Mutating a nanobody against a rhodanese-related sulfurtransferase

The target, a rhodanese-related sulfurtransferase: MAESEHVLDWLQSWYRSQCDGDWEHEWGVAIETLDNPGWTVRVDLEETDLADREYPRQEVIRGEHDWVMAWTSEKTFHVACGPGNLSEALRLFRAWATTSAVTGESVTP

The starting nanobody, numbered sequentially rather than by an antibody scheme: DVQLQASGGGSVQAGGSLRLSCVASQNLSYVIYEGWYRQVPGSQRERVALIQSVFIGYAGSVEGRFTISRDNAKNSIYLQMNNLKPEDSAVYYCRAYVEGPYWGQGTQVTVSS

The predicted pose of the binder on its target:
Amino acid sequence: MAESEHVLDWLQSWYRSQCDGDWEHEWGVAIETLDNPGWTVRVDLEETDLADREYPRQEVIRGEHDWVMAWTSEKTFHVACGPGNLSEALRLFRAWATTSAVTGESVTP
Amino acid sequence: DVQLQASGGGSVQAGGSLRLSCVASQNLSYVIYEGWYRQVPGSQRERVALIQSVFIGYAGSVEGRFTISRDNAKNSIYLQMNNLKPEDSAVYYCRAYVEGPYWGQGTQVTVSS
């Protein structure tokens, strides 16, 4: 299987890693449908190691029902997508959450 | 919280034109989509126009006659309605979807035959 871990299993593991008896009472993940149609995903980043990491708004529009938009705002990761793009949207979060922040800023010491 | 203020409705004769405006209370740079909807009493609300990033779409009944546009500097969207027909009579609502849907209060359009 490409990406041997399904993105939902990865998201579940990420969520579990945030749970410390306190965080999950204030924060979490929401997945909801859009009526145009599509999906939204909101991931709270407050008190996580991602809280201050930015994702400038990016959009990939391939057609009326085939699109993804993602950004961070107020310590929250947002992604919205067309009705068939939920897995793609979640993979964007996974890729961003697991990417080293030093890649473009790591100069050879 | 986003608030939307719709205006520009009124009464016109068939074949006439109107331009609706919808002003948002704040910048909508993170909006997922915006649109115009209409409703006649006893019917479901119908989407007539949509802006989703670079995609613009229209209901078939208004295509070629209505034009949706956006002015980001004024936090506004517009609906130019040309060649109006009596069946276009309705209350028109603007909508912006951000973290959730926000609706304008509606503006009445009445087209006389």

All structures and effects on binding described here were predicted by computation, and none was measured.

Step 1. Y30N/F55K/Y97L changed all three of the nanobody's binding loops. In CDR1, Tyr30 had packed on the target's Trp71 and made a backbone hydrogen bond to its Arg57; Phe55 in CDR2 had touched target Glu64, and Tyr97 in CDR3 target Leu34. The variant ranked far worse than the start. No reliable binding arrangement emerged, perhaps because three aromatic contacts were given up at once.

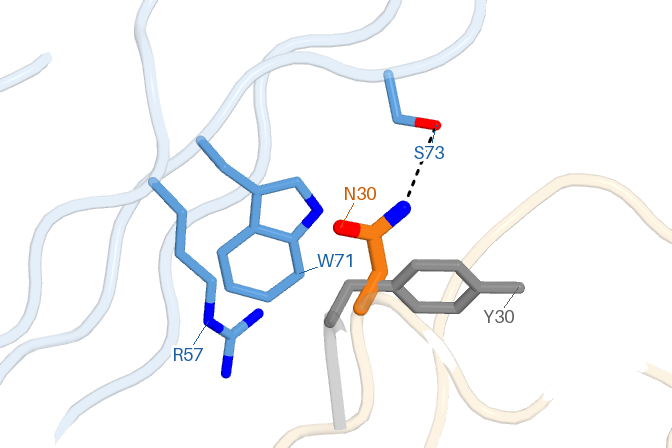
Y30N near target Arg57, Trp71 and Ser73, with the old side chain gray, the new one orange and target residues blue. The close-ups each come from a single predicted structure, whose polar contacts are dashed; the text counts only contacts that most of the models share.

Step 2. Y33F/G57F removed a hydroxyl in CDR1 and added a ring in CDR2. Tyr33 had hydrogen-bonded to target Asp35 and packed on Asn36, while the binder's Gly57 had no steady contact. Predicted affinity was lower. Phe33 lay against target Leu34 and Asn36 without the hydrogen bond, and Phe57 reached Glu64, but binder Ser53 and Val54 came off target Ile61. Those losses may have outweighed the gains in this combination.

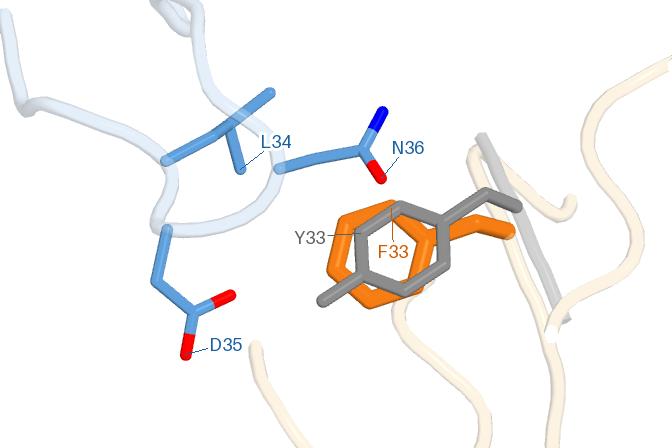
Y33F beside target Leu34, Asp35 and Asn36.

Step 3. Y30I/V31I/I32L rewrote three consecutive CDR1 residues. Tyr30 and Val31 had bonded to target Arg57 through the backbone, and Tyr30 had touched Trp71. Ile32 had sat against Trp67, Trp71 and Ala80 on the target's strands. This design ranked far worse and could not be placed with confidence. All the replacements were hydrophobic, so shape probably mattered here as well as greasiness.

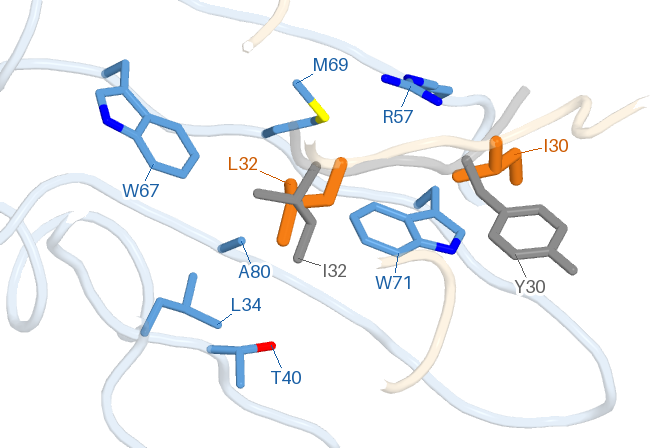
I32L and Y30I with target residues including Arg57, Trp67, Trp71 and Ala80.

Step 4. Y30D/Y33F replaced two CDR1 tyrosines, the first touching target Arg57 and Trp71, the second Asp35 and Asn36. Predicted affinity rose, making this the best design so far. Asp30 gave up the backbone bond but stayed on Trp71 and hydrogen-bonded to target Ser73, while Phe33 kept only Asn36. A short polar side chain may suit this spot beside a serine, although neither mutation was tested alone.

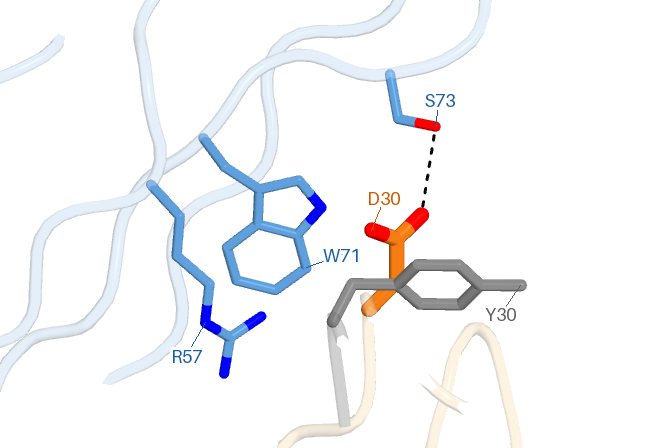
Y30D near target Arg57, Trp71 and Ser73.

Step 5. S29A/D30N was made on that Asp30/Phe33 design. Ser29 had a backbone hydrogen bond to target Arg57, and Asp30 contacted Trp71 and Ser73. The ranking was about the same, and the mutations were not kept. Ala29 only grazed Arg57, and Asn30 retained just the Trp71 packing. Neither the charge at position 30 nor its bond to Ser73 therefore seemed essential.

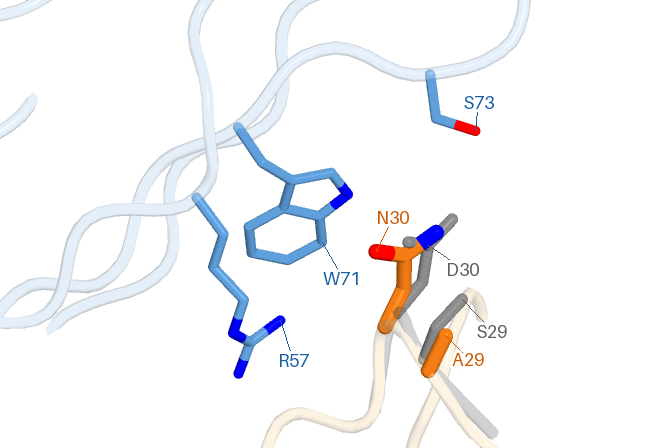
D30N and S29A with target Arg57, Trp71 and Ser73.

Step 6. S53G/V98T altered CDR2 and CDR3. Ser53 had hydrogen-bonded to target Glu59 and rested on Ile61, whereas Val98 had no regular partner. Predicted affinity was essentially unchanged, so the best design so far stood. Gly53 merely brushed target Glu59, Ile61 and Met69, and Thr98 stayed clear. The serine's bond may have been worth little, as often happens when water can take its place.

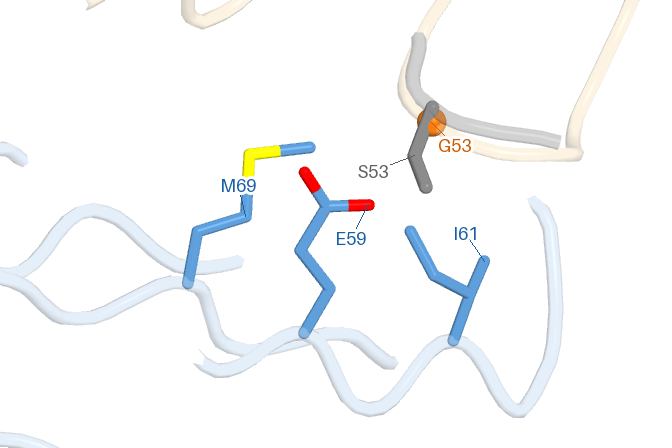
S53G near target Glu59, Ile61 and Met69.

Step 7. F33M/F55Y exchanged the phenylalanines that had packed on target Asn36 and Glu64, respectively. The result ranked far worse. Yet Met33 touched both Asn36 and Trp67 of the target, and Tyr55 added a hydrogen bond to Glu64. These contacts did not explain the drop, though trading a rigid ring for flexible methionine may have contributed.

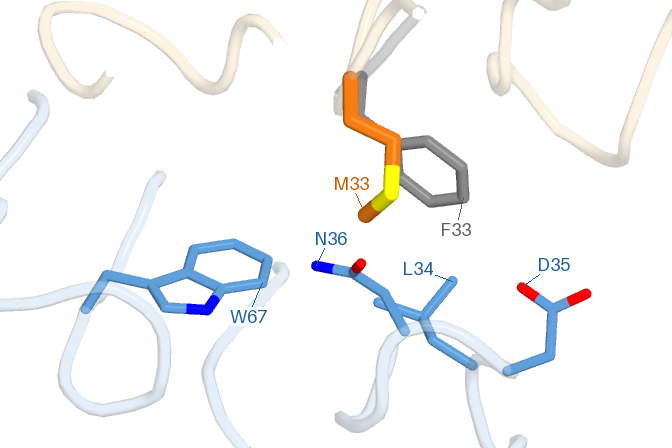
F33M among target Leu34, Asp35, Asn36 and Trp67.

Step 8. D30W/F55L enlarged the residue touching target Trp71 and Ser73 and removed the ring resting on target Glu64. Predicted affinity fell sharply. Trp30 spread across Arg57, Trp71 and Ser73, with a backbone bond to Arg57, and Leu55 moved onto target Ile61. The binder's framework residue Arg47 lost its salt bridge to Glu64, a cost that the extra packing may not have repaid.

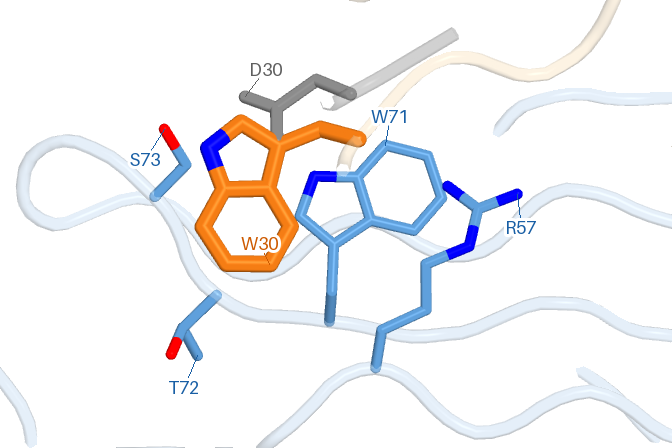
D30W beside target Arg57, Trp71, Thr72 and Ser73.

Step 9. V31P/Q52S/F55Y spanned CDR1 and CDR2. Val31 had made a backbone bond to target Arg57, Gln52 had bonded to Asn36 and packed on Trp67, and Phe55 had touched Glu64. The variant ranked far worse, with no dependable model of the complex. Proline could have distorted CDR1, and serine may have been too short to replace glutamine.

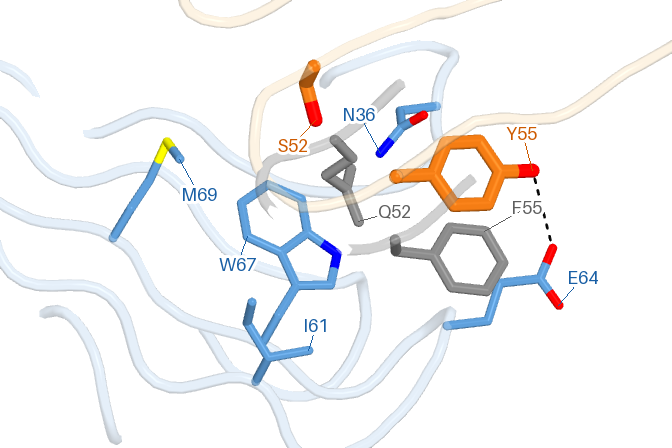
F55Y and Q52S with target Asn36, Ile61, Glu64, Trp67 and Met69.

Step 10. V31Q/F33T/Y97S put polar residues where Val31 had bonded to target Arg57 and where Phe33 and Tyr97 had covered target Asn36 and Leu34. Predicted affinity was much lower, and the binder's position was uncertain. Threonine and serine offer far less surface than aromatic rings, which plausibly left this part of the target poorly covered.

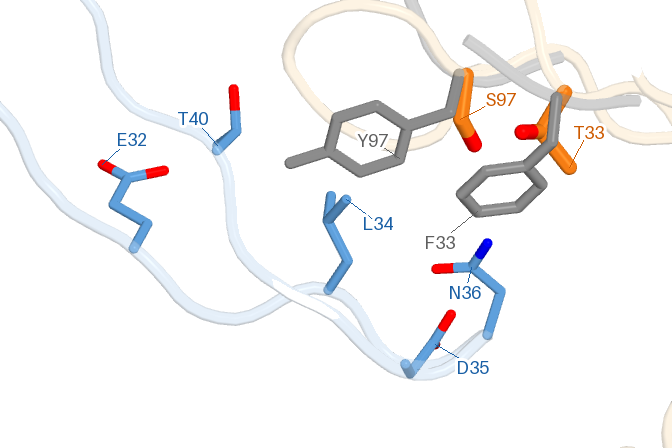
F33T and Y97S, laid onto the earlier design's pose, near target Leu34, Asp35 and Asn36.

Step 11. D30N/Q52L/G57F came next. Asp30 had contacted target Trp71 and Ser73, Gln52 had contacted Asn36 and Trp67, and binder Gly57 had no stable partner. This combination ranked better and became the best design so far. Asn30 stayed on Trp71, Leu52 nestled against target Ile61, Trp67 and Met69, and Phe57 lay over Gly63 and Glu64. Binder Phe55 shifted from Glu64 to Ile61, while Val54 left Ile61 and Ser29 lost its bond to target Arg57. Leucine's fit to a hydrophobic patch was an attractive explanation, but it was not separated from the other mutations.

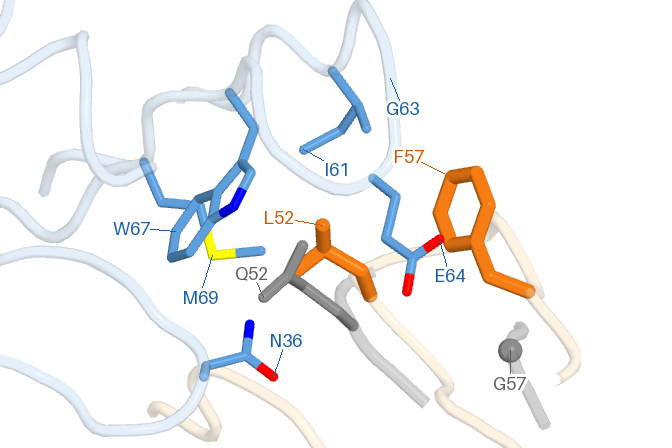
Q52L and G57F with target Asn36, Ile61, Gly63, Glu64, Trp67 and Met69.

Step 12. F33P/L52T/Y97I started from the new Leu52 design. Phe33 had packed on target Leu34 and Asn36, Leu52 on Ile61, Trp67 and Met69, and Tyr97 on Leu34. It ranked far worse, and no convincing complex was obtained. Each replacement was smaller, so lost packing was a likely cause, possibly compounded by proline's constraint on the backbone.

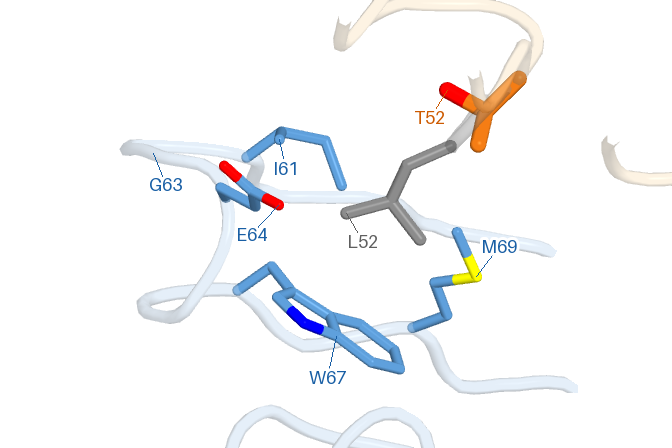
L52T, laid onto the earlier design's pose, near target Ile61, Trp67 and Met69.

Step 13. V54D/G100R introduced charges in CDR2 and CDR3, at two positions that had no steady contact with the target. Predicted affinity was higher, and both mutations were carried forward in the best design so far. Neither Asp54 nor Arg100 settled against the target, so contacts did not account for the gain. An indirect effect on loop shape or electrostatics was possible.

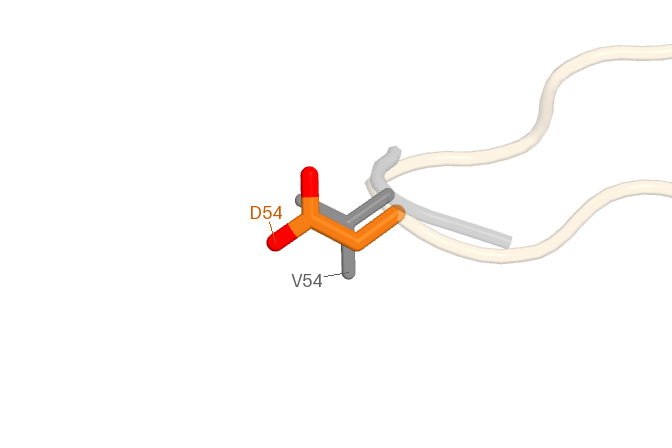
V54D, with no target residue close enough to be drawn.

Step 14. V31W/I32F added bulk to CDR1, where Val31 had bonded to target Arg57 and Ile32 had fitted against Trp67, Trp71 and Ala80. A large drop in predicted affinity followed. Phe32 kept those partners and added target Met69, while binder Phe33 and Tyr97 picked up target Leu34 and Thr40, respectively. Trp31, however, hardly reached Arg57. The larger rings may have displaced the loop enough to break that backbone bond.

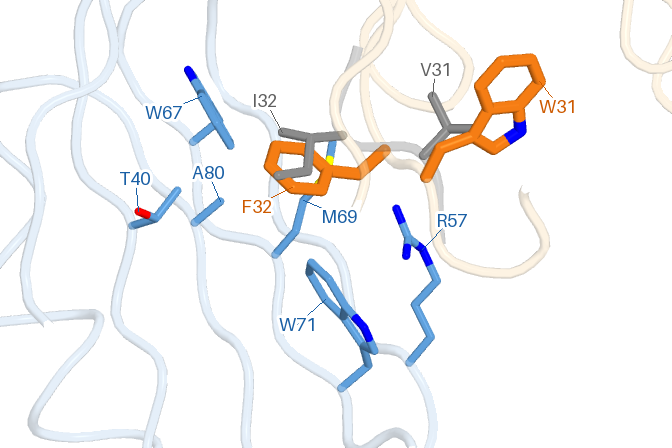
I32F and V31W with target residues including Arg57, Trp67, Met69, Trp71 and Ala80.

Step 15. N30P/F33Y replaced Asn30, which had packed on target Trp71, and restored the original tyrosine in place of Phe33, which had packed on Asn36. The design ranked far worse. Pro30 touched target Arg57 and Trp71, and Tyr33 regained its hydrogen bond to Asp35. The contacts gave no clear reason, although proline might have strained the loop.

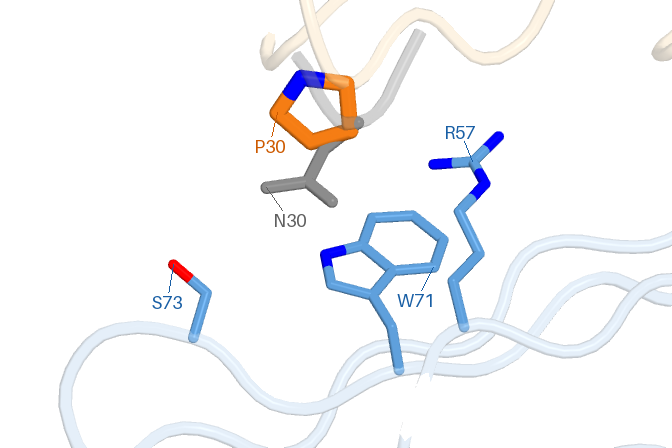
N30P near target Arg57, Trp71 and Ser73.

Step 16. F33N/L52Y changed the ring against target Asn36 and the leucine against target Ile61, Trp67 and Met69. Predicted affinity was far lower. Asn33 packed on and hydrogen-bonded to Asn36, while Tyr52 touched Asn36 and Trp67 but missed Ile61 and Met69. Binder Arg47 lost its hydrogen bonds to Asn36, and Ser53 left Ile61. Tyrosine may have been too large for the leucine's site, disturbing its neighbors.

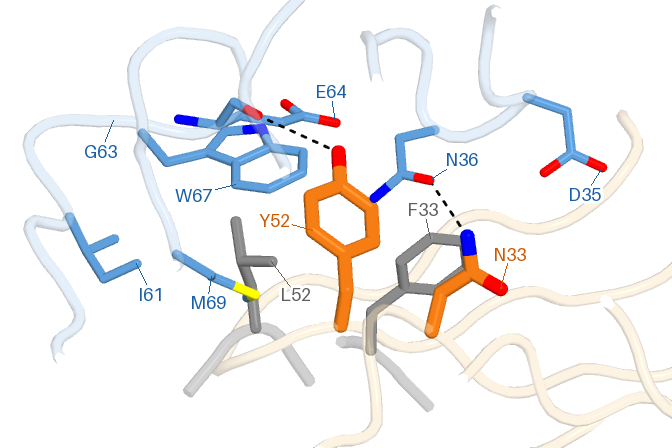
L52Y and F33N with target residues including Asn36, Ile61, Trp67 and Met69.

Step 17. N30V/S53Y replaced Asn30, lying on target Trp71, and Ser53, which had bonded to Glu59 and packed on Glu59 and Ile61. This variant ranked far worse. Val30 left Trp71 and scarcely met target Arg57. Tyr53 kept the packing without the hydrogen bond, and binder Phe33 gained target Leu34. Since glycine had been tolerated at position 53, crowding there or the lost Trp71 contact seemed likelier causes than the missing bond.

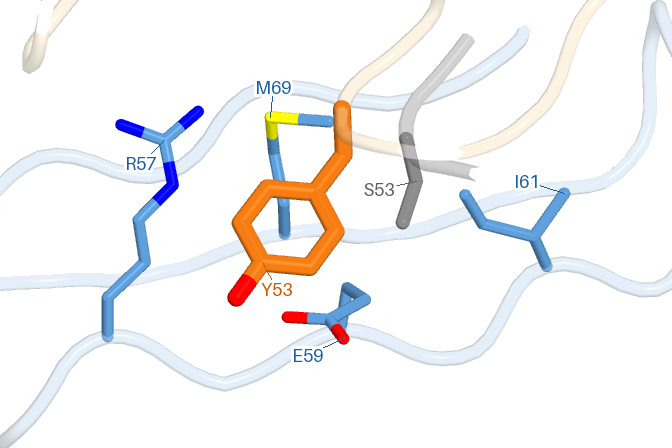
S53Y near target Arg57, Glu59, Ile61 and Met69.

The best design overall came from step 13 and carried Y30N/Y33F/Q52L/V54D/G57F/G100R. It ranked far better than the start, and its interface was predicted with confidence.

Final sequence: DVQLQASGGGSVQAGGSLRLSCVASQNLSNVIFEGWYRQVPGSQRERVALILSDFIFYAGSVEGRFTISRDNAKNSIYLQMNNLKPEDSAVYYCRAYVERPYWGQGTQVTVSS

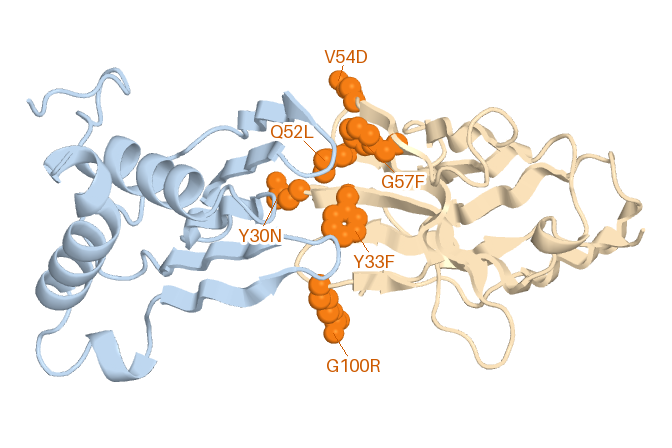
The final complex, with the target pale blue, the binder pale orange and side chains that differ from the start as orange spheres.

The predictions favored well-fitted hydrophobic side chains on the target's strands: binder Ile32 against Trp67, Trp71 and Ala80, and Leu52 against Ile61, Trp67 and Met69. Around these they favored aromatic rings, with binder Phe33 on target Asn36, Phe55 on Ile61, Phe57 on Gly63 and Glu64, and Tyr97 on Leu34. Binder position 30 did best with a short polar residue, Asn or Asp, against target Trp71, next to Val31 and its backbone bond to target Arg57. Two binder arginines, never mutated, met the target's acidic loops: Arg47 paired with Glu64 and bonded to Asn36, and Arg95 paired with Asp35. Binder position 53 accepted small residues, and charges at 54 and 100 were favored together without direct contacts.

The predictions argued against proline in CDR1, added bulk at binder positions 31, 32, 52 and 53, and replacing the aromatic rings at 33, 55 and 97. Because mutations always came in groups, these cautions were firmer for the combinations than for any single position.